The target is V-type ATP synthase subunit D from Brachyspira.

Target sequence: MPTLKSKEAALRLEVRKITAEIELLKDEYQKLVKQNQNYNGFWTEFPEIVKIRNVNSEQKNIAGVKVSILTGIDFDIENVSMFNMPSWIRLAINMFELLMTLQIKIEMTENRLNALAYAKEKNYSES

Starting binder: DLLREIERIAARYGSGPIGRFRTLVAVFELVERLFGIRFESDEERVDVFFNLLLNYADARRRNPGRPDAEIIRRAVERTLREVRRARAQ

Predicted structure:
Amino acid sequence: MPTLKSKEAALRLEVRKITAEIELLKDEYQKLVKQNQNYNGFWTEFPEIVKIRNVNSEQKNIAGVKVSILTGIDFDIENVSMFNMPSWIRLAINMFELLMTLQIKIEMTENRLNALAYAKEKNYSES
Amino acid sequence: DLLREIERIAARYGSGPIGRFRTLVAVFELVERLFGIRFESDEERVDVFFNLLLNYADARRRNPGRPDAEIIRRAVERTLREVRRARAQ
Repeated sequence: MPTLKSKEAALRLEVRKITAEIELLKDEYQKLVKQNQNYNGFWTEFPEIVKIRNVNSEQKNIAGVKVSILTGIDFDIENVSMFNMPSWIRLAINMFELLMTLQIKIEMTENRLNALAYAKEKNYSES
Repeated sequence: DLLREIERIAARYGSGPIGRFRTLVAVFELVERLFGIRFESDEERVDVFFNLLLNYADARRRNPGRPDAEIIRRAVERTLREVRRARAQ
């Protein structure tokens, strides 16, 4: 009884923490998205310029649940597209990479929340 | 003759996605020089450039089958009007 009660309390706390994290990330994303309609043309017409090569993550065990935490993203920028480009283009690409990173972080954090919420529900059913 | 300059630039960089991107960058810088547009920061320059890309995508969608240089010219002209309007205030 104390062990099951402690596990449920730990899961409940983690779900609350992750929910707060998602809210903060979405607020930051919306802040950057004020420029999103200006960037829409880039996605539609030039999807080949910036590609995600790898999404780096590490596994963690939270209250018996294996979850993935984002540690970084490796971007692949077409070398020909950057050769002899004005320096201000690097600023544009950096802002775009930041936006993509936040989108992926939100998605992975939501996936983490879903995994923990499922585990919390399963633990409750067993009690 | 803006259209002919755009055609010359497009021929230089080719027609793939990379070539079109380089064409738009080169055209943006040409227009900046020809019309004496001075940006207060690289952040402003980036904002206007991405507005050009938005206008290009919109013009492409609304004018299928037109030559790419004509679509770029239309997007540039719209972007210039928007910049001039914003600065007149």

All structures here are computer models, and the effects on binding are predicted from them, not measured.

The first round tries I18Q+R45Q+L53F. Binder I18 rests on target E78 and V80, R45 on W88, and L53 on F42 and F46. How would you characterise the impact on the bound state?

It is predicted to be destabilised, so the starting design remains the incumbent. No reliable pose emerges, leaving the responsible mutation unknown.

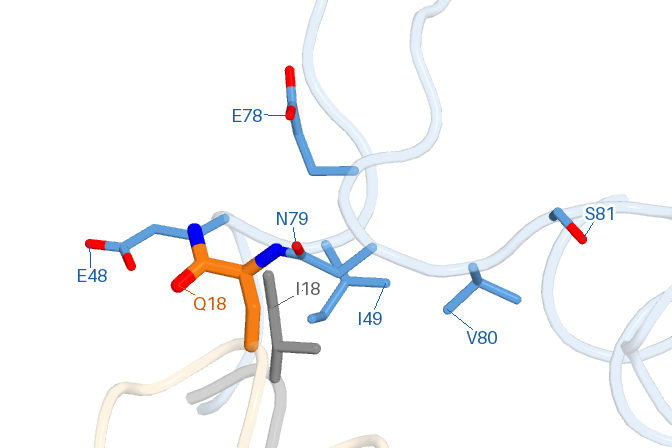
I18Q near target E78 and V80, with the old side chain gray, the new orange and target residues blue. Here and below, any dashes link polar atoms that lie close in one sampled model; the text counts only contacts that most of the models share.

Binder V25, in helix 2, touches target M85, P86 and I89, while F50, in helix 3, touches N38, F42 and A92. Gain, loss or no change from V25T+F50I?

No real change is predicted, and the incumbent stays. The binder shifts: T25 keeps target P86 and I89, and I50 moves to M95. New nonpolar contacts may offset those lost.

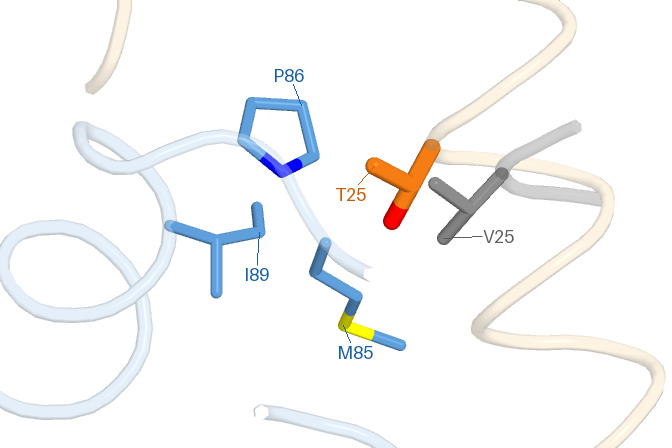
V25T beside target M85, P86 and I89.

Binder E43 grazes target L91, and V46 sits against W88, L91 and A92. Does E43L+V46E help or harm binding?

It harms predicted binding badly, and no dependable pose is found. Burying glutamate's charge against that nonpolar patch is the likely cost, though the mutations are not separated.

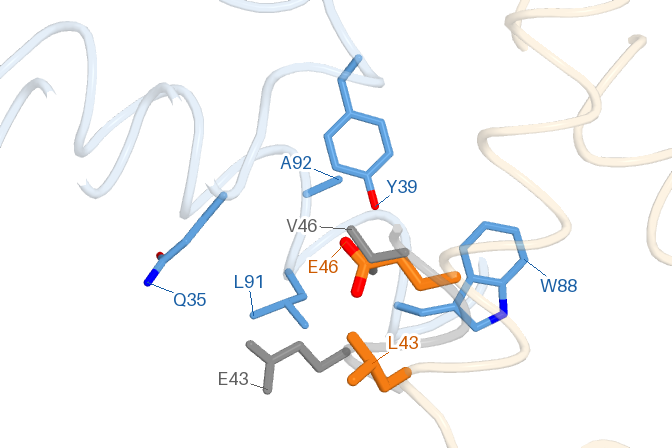
V46E+E43L near target W88, L91 and A92.

Binder R20 hydrogen-bonds to the backbone of target E45 and touches F46; D42 meets W88, and L53 meets F42 and F46. What does R20K+D42V+L53F do to the bound state?

It is predicted to be less stable, and the binder's placement is uncertain. L53F has now appeared in two losses, but never alone.

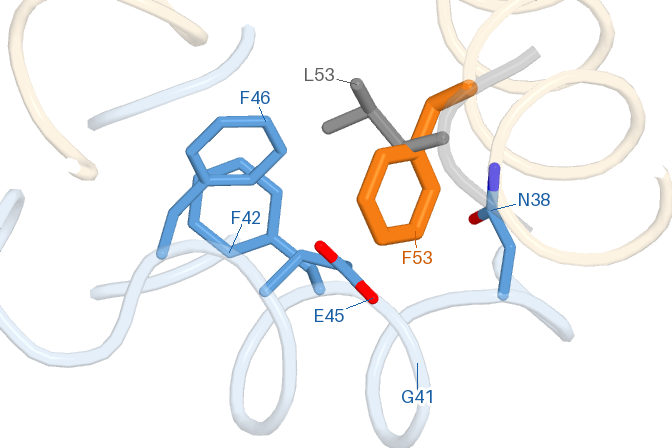
L53F beside target F42 and F46.

Binder R20 holds target E45 and F46, R22 lies on M85, and L53 covers F42 and F46. Gain, loss or no change from R20N+R22N+L53A?

Essentially no change is predicted, so the incumbent stands. N20 and N22 only brush the target, A53 keeps target F42, and binder D42 gains a hydrogen bond to S87. None of the old side chains seems indispensable here.

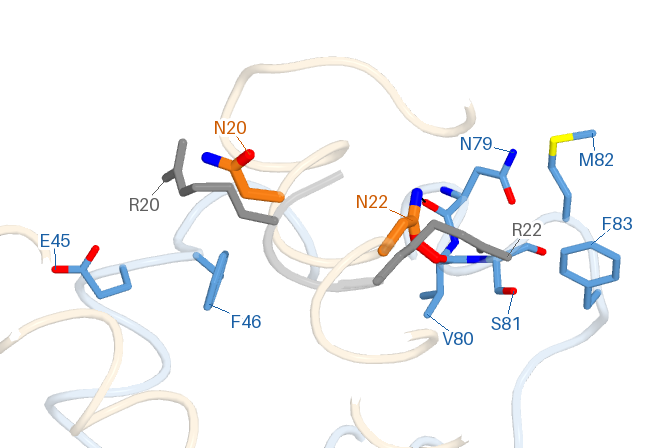
R22N+R20N near target E45, F46, N79 and S81.

Binder E29 touches target P86 and hydrogen-bonds to W88, V46 nestles against W88, L91 and A92, and A57 skims G41 and E45. Does E29Y+V46Q+A57N help or harm?

It harms predicted binding severely and yields no trustworthy pose. Like V46E, V46Q puts a longer, polar side chain on a nonpolar patch, which suggests a shared cause.

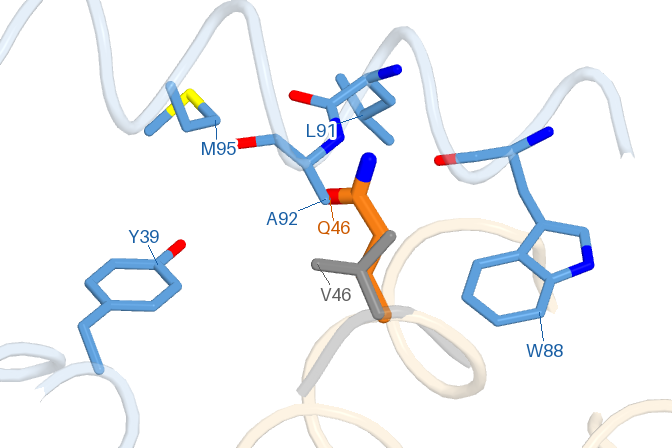
V46Q laid onto the earlier design's pose, near target W88, L91 and A92.

Binder E29 contacts target P86 and W88, whereas R60 hardly reaches E45. How does E29R+R60M affect the bound state?

It is predicted to be destabilised, with no clear pose. Arginine cannot accept a hydrogen bond from target W88 as glutamate can, which may matter, although R60M could also contribute.

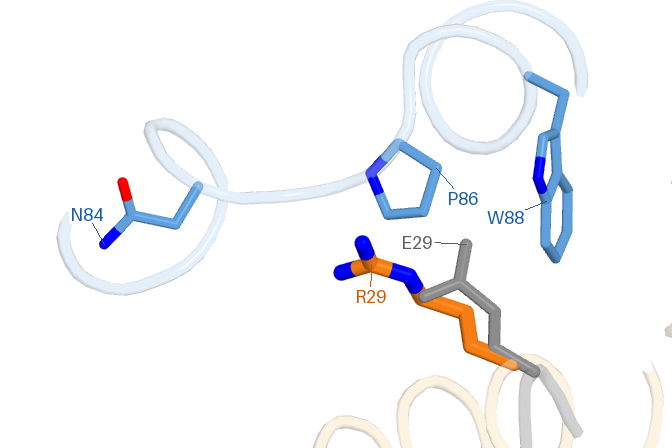
E29R near target P86 and W88.

Binder R20 engages target E45 and F46, and F49 lies against W88 and I89. Gain, loss or no change from R20Y+F49V?

A large predicted loss, without a credible pose. Since position 20 tolerated asparagine, suspicion leans toward F49V, which removes a ring from a hydrophobic surface; bulky Y20 remains a possible cause.

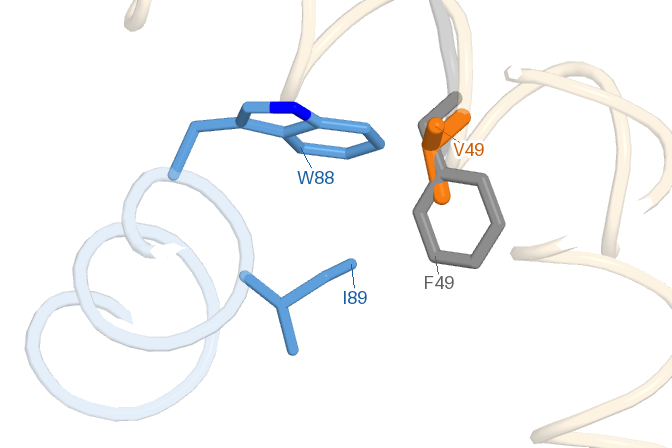
F49V beside target W88 and I89.

Binder F28 leans on target W88, while D68, in helix 4, makes no lasting target contact. Does F28L+D68L help or harm?

It helps predicted binding and becomes the incumbent. L28 still meets target W88, now joined by binder V25, and L68 stays off the interface. Leucine may fit beside the tryptophan more easily, but D68L could also act through the binder's fold.

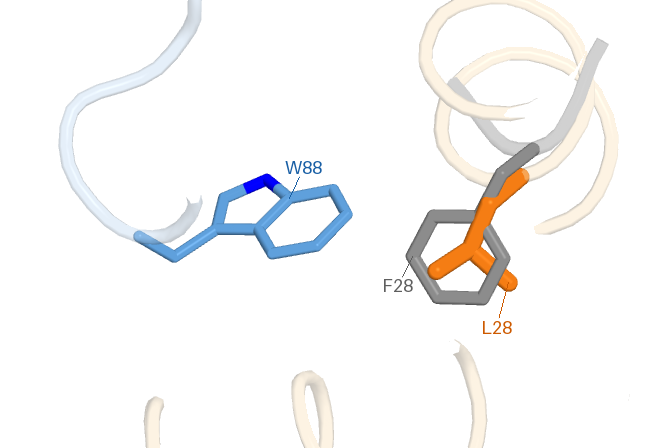
F28L beside target W88.

In helix 3, binder V46 now touches target L91 and A92, and L53 touches G41, F42 and F46. What is the impact of V46A+L53Y on the bound state?

It is predicted to be greatly stabilised, and this design becomes the incumbent. The pose shifts: A46 keeps target L91 and A92, Y53 reaches F46, P47 and F96, and binder D42 hydrogen-bonds to S87. Alanine may let the helix settle closer while tyrosine fills an aromatic pocket. Neither earns credit alone, but a ring at 53 can evidently be accommodated.

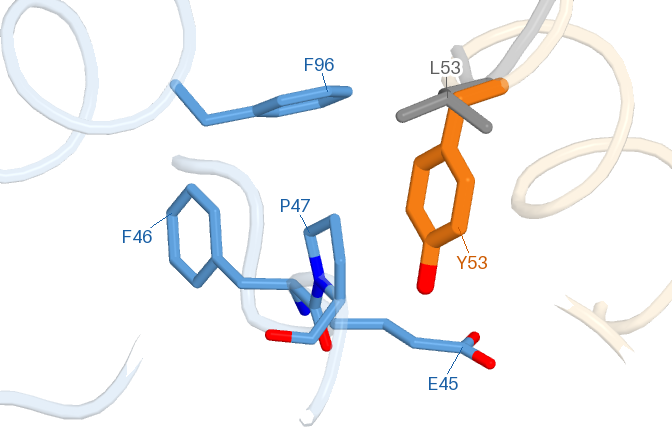
L53Y near target F46, P47 and F96, with the old binder laid onto the new pose.

Binder D1 has no stable target contact, while D47 forms a salt bridge with target K34 and touches M95. Gain, loss or no change from D1M+D47E?

No appreciable change is predicted, and the incumbent stays. E47 keeps the same charge and partners, and M1 remains uninvolved, though binder D42 loses its bond to target S87.

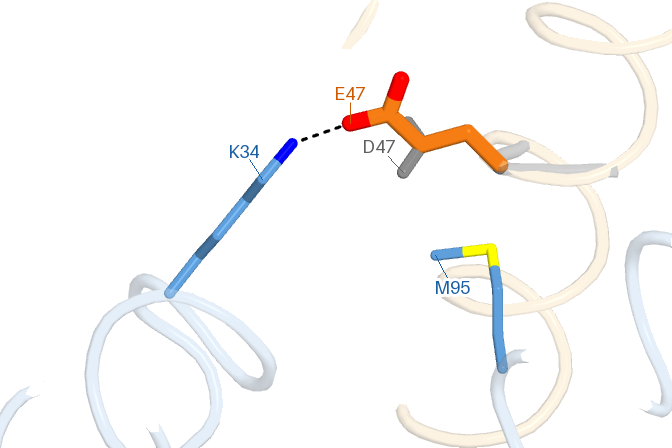
D47E beside target K34 and M95.

Binder D1 and helix 1 residue L3 have no regular target partners, while D47 meets K34 and M95. Does D1M+L3R+D47E help or harm?

It helps predicted binding, and all three mutations enter the incumbent. E47 keeps its partners; binder I18, V25 and Y53 gain target N79, M85 and I49, respectively. Only L3R distinguishes this from the previous round, yet R3 makes no sustained target contact, so its benefit is presumably indirect.

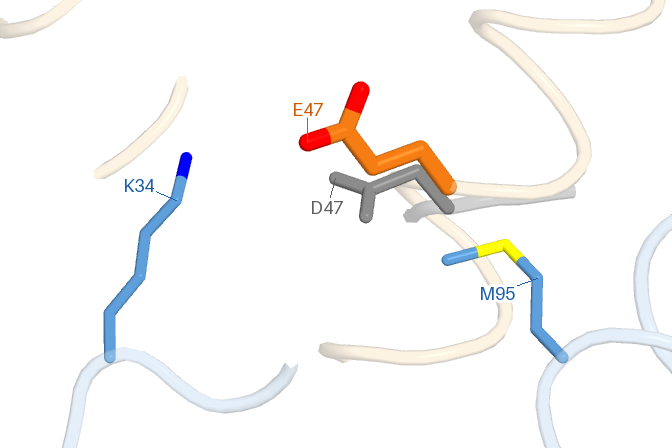
D47E with target K34 and M95.

Binder R22 lies on target M85, and E47 pairs with K34 and touches M95. How would you characterise the bound state after R22H+E47V?

It is predicted to be destabilised. H22 keeps target M85 and V47 keeps M95, but the salt bridge disappears, and binder Y53, A57 and R61 lose contacts. Valine's branching suits helices poorly and may disturb helix 3, though R22H is not excluded.

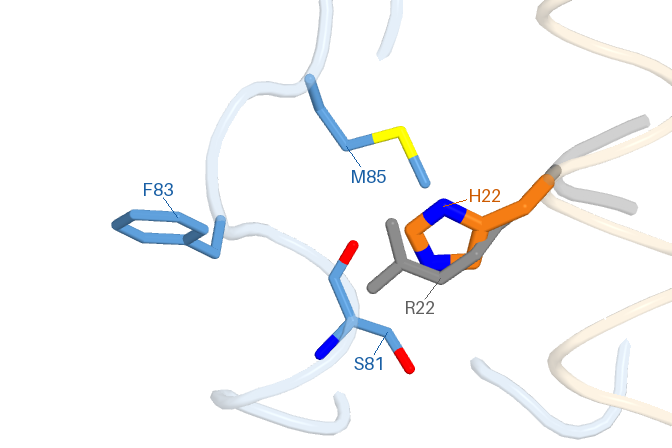
R22H near target S81, F83 and M85.

Binder A57 sits against target G41, while R60 now hydrogen-bonds to the G41 backbone and forms a salt bridge with E45. Gain, loss or no change from A57V+R60W?

A predicted loss. V57 only grazes target Y39 and E45, and W60 finds no lasting partner. Tryptophan cannot replace arginine's charge pairing, and valine may crowd the close approach to glycine.

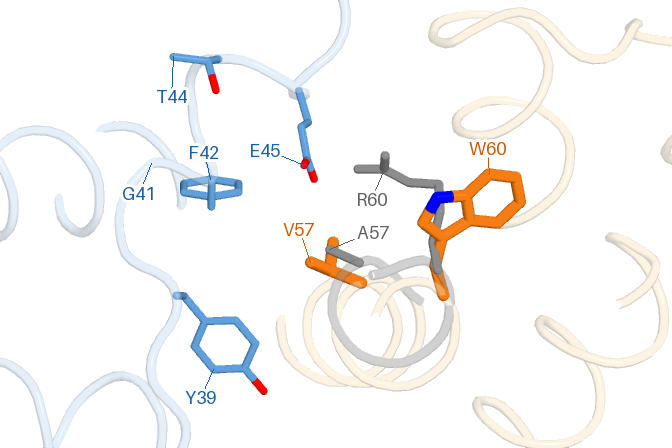
R60W+A57V near target Y39, G41 and E45.

Binder E43 touches target L91, and E47 meets K34 and M95. Does E43S+E47M help or harm?

Neither, really, in the prediction, so the incumbent holds. S43 hardly reaches target L91, and M47 keeps M95 without the salt bridge. That bridge thus seems dispensable, at least with a long, helix-friendly replacement.

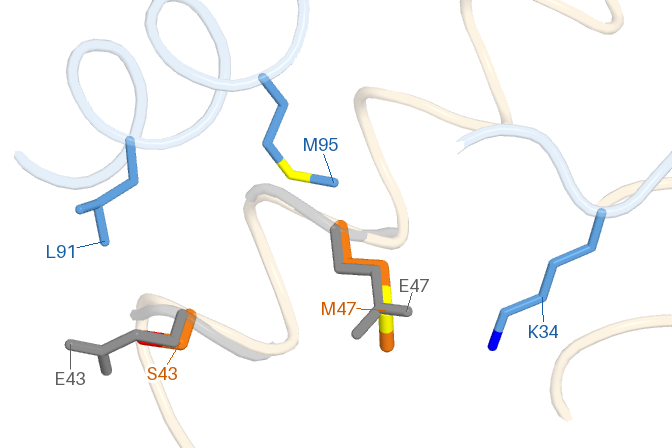
E47M+E43S near target K34, L91 and M95.

Binder E47 meets target K34 and M95, while F50 now sits among L32, V33, M95, F96 and L99. What does E47M+F50R do to the bound state?

It is predicted to be destabilised. M47 keeps target M95; R50 hydrogen-bonds to the L32 backbone but gives up V33 and L99. Since E47M was just tolerated, placing a charge in this hydrophobic pocket is the likelier cause.

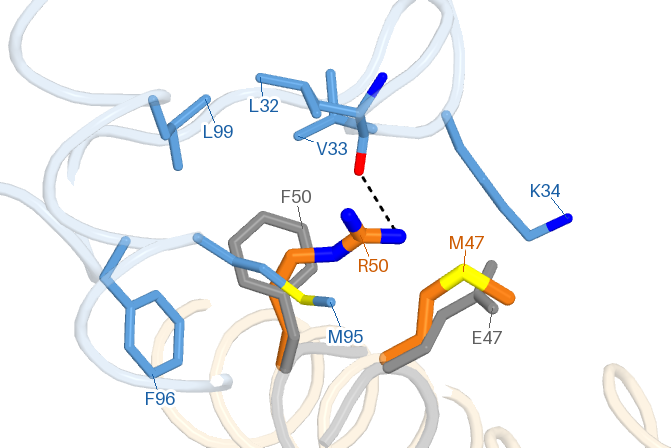
F50R+E47M near target L32, V33, K34, M95, F96 and L99.

Binder I18 touches target N79, R20 forms a salt bridge with E45, and F50 fills the pocket between L32 and L99. Gain, loss or no change from I18V+R20S+F50L?

A predicted loss. V18 moves to target S81, S20 loses hold of the target, and L50 no longer reaches L32 or V33. A less filled pocket and the missing charge pair could both contribute.

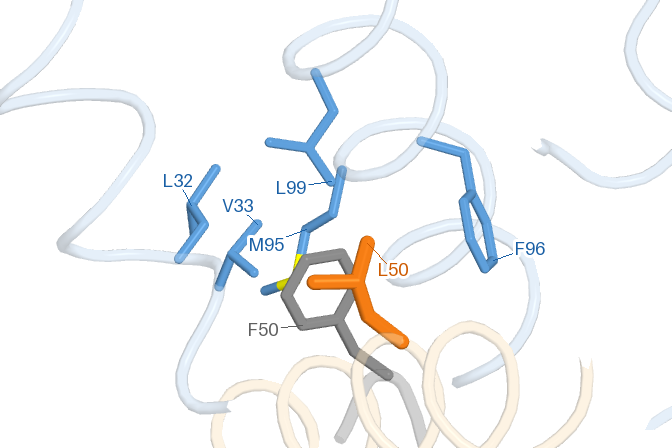
F50L among target L32, V33, M95, F96 and L99.

Binder D58 brushes target Q37, and R78, in helix 4, hydrogen-bonds to Q35. Does D58S+R78L help or harm?

It harms predicted binding. S58 skims target N38, L78 has no lasting contact, and several helix 2 contacts slip. Leucine's side chain cannot hydrogen-bond, so a useful tether to target Q35 may be lost.

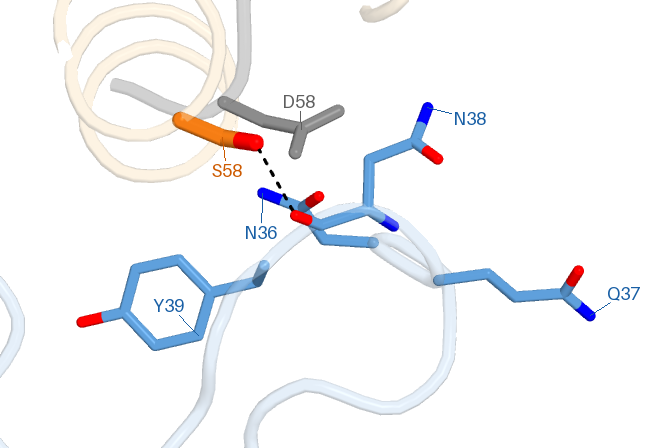
D58S near target Q37 and N38.

Binder F50 contacts target L32, V33, M95, F96 and L99, while Y56 rests against E45 and hydrogen-bonds to it. How does F50L+Y56V affect the bound state?

It is predicted to be destabilised. L50 loses target V33 and L99, and V56 no longer holds E45. Leucine again seems to underfill the pocket, although the lost tyrosine bond may matter too.

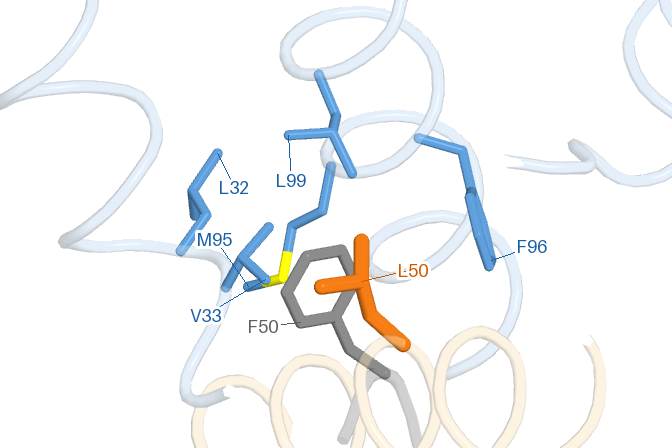
F50L beside target L32, V33, M95, F96 and L99.

The best design overall is the incumbent from round 12, carrying D1M+L3R+F28L+V46A+D47E+L53Y+D68L. Its interface is modelled with confidence, and it is predicted to bind far better than the start.

Final binder: MLRREIERIAARYGSGPIGRFRTLVAVLELVERLFGIRFESDEERAEVFFNLYLNYADARRRNPGRPLAEIIRRAVERTLREVRRARAQ

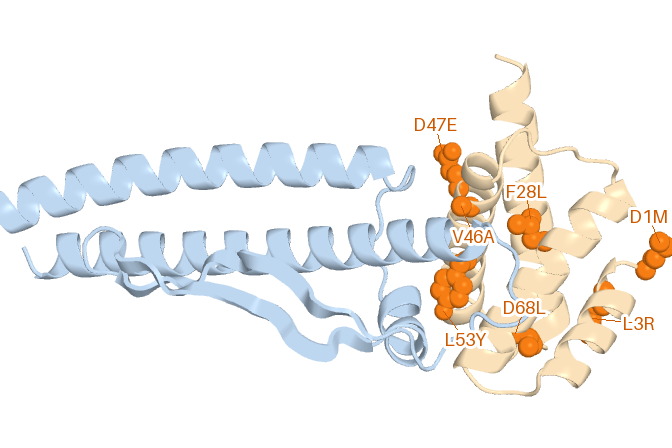
The final complex, with the target pale blue, the binder pale orange and side chains changed from the start as orange spheres.

For this target, the predictions favour a broad hydrophobic face built from binder helices 2 and 3. Binder F21, F49, F50 and Y53 supply rings to the surface around target F46, I89, M95 and F96, while V25 and L28 provide moderate nonpolar bulk beside W88. Position 46, facing target L91 and A92, does best small and nonpolar, as alanine combined with Y53.

Around that core, the favoured design keeps polar partners: binder R20, Y56 and R60 for target E45, D42 for S87, and R78 for Q35, with a small A57 against G41. The salt bridge to target K34 appears optional. Because mutations came in groups, individual preferences are inferences, but the predictions argue against long polar side chains at binder position 46, shrinking F49, shrinking or charging F50 in the final pose, and stripping the polar contacts from positions 56, 60 and 78.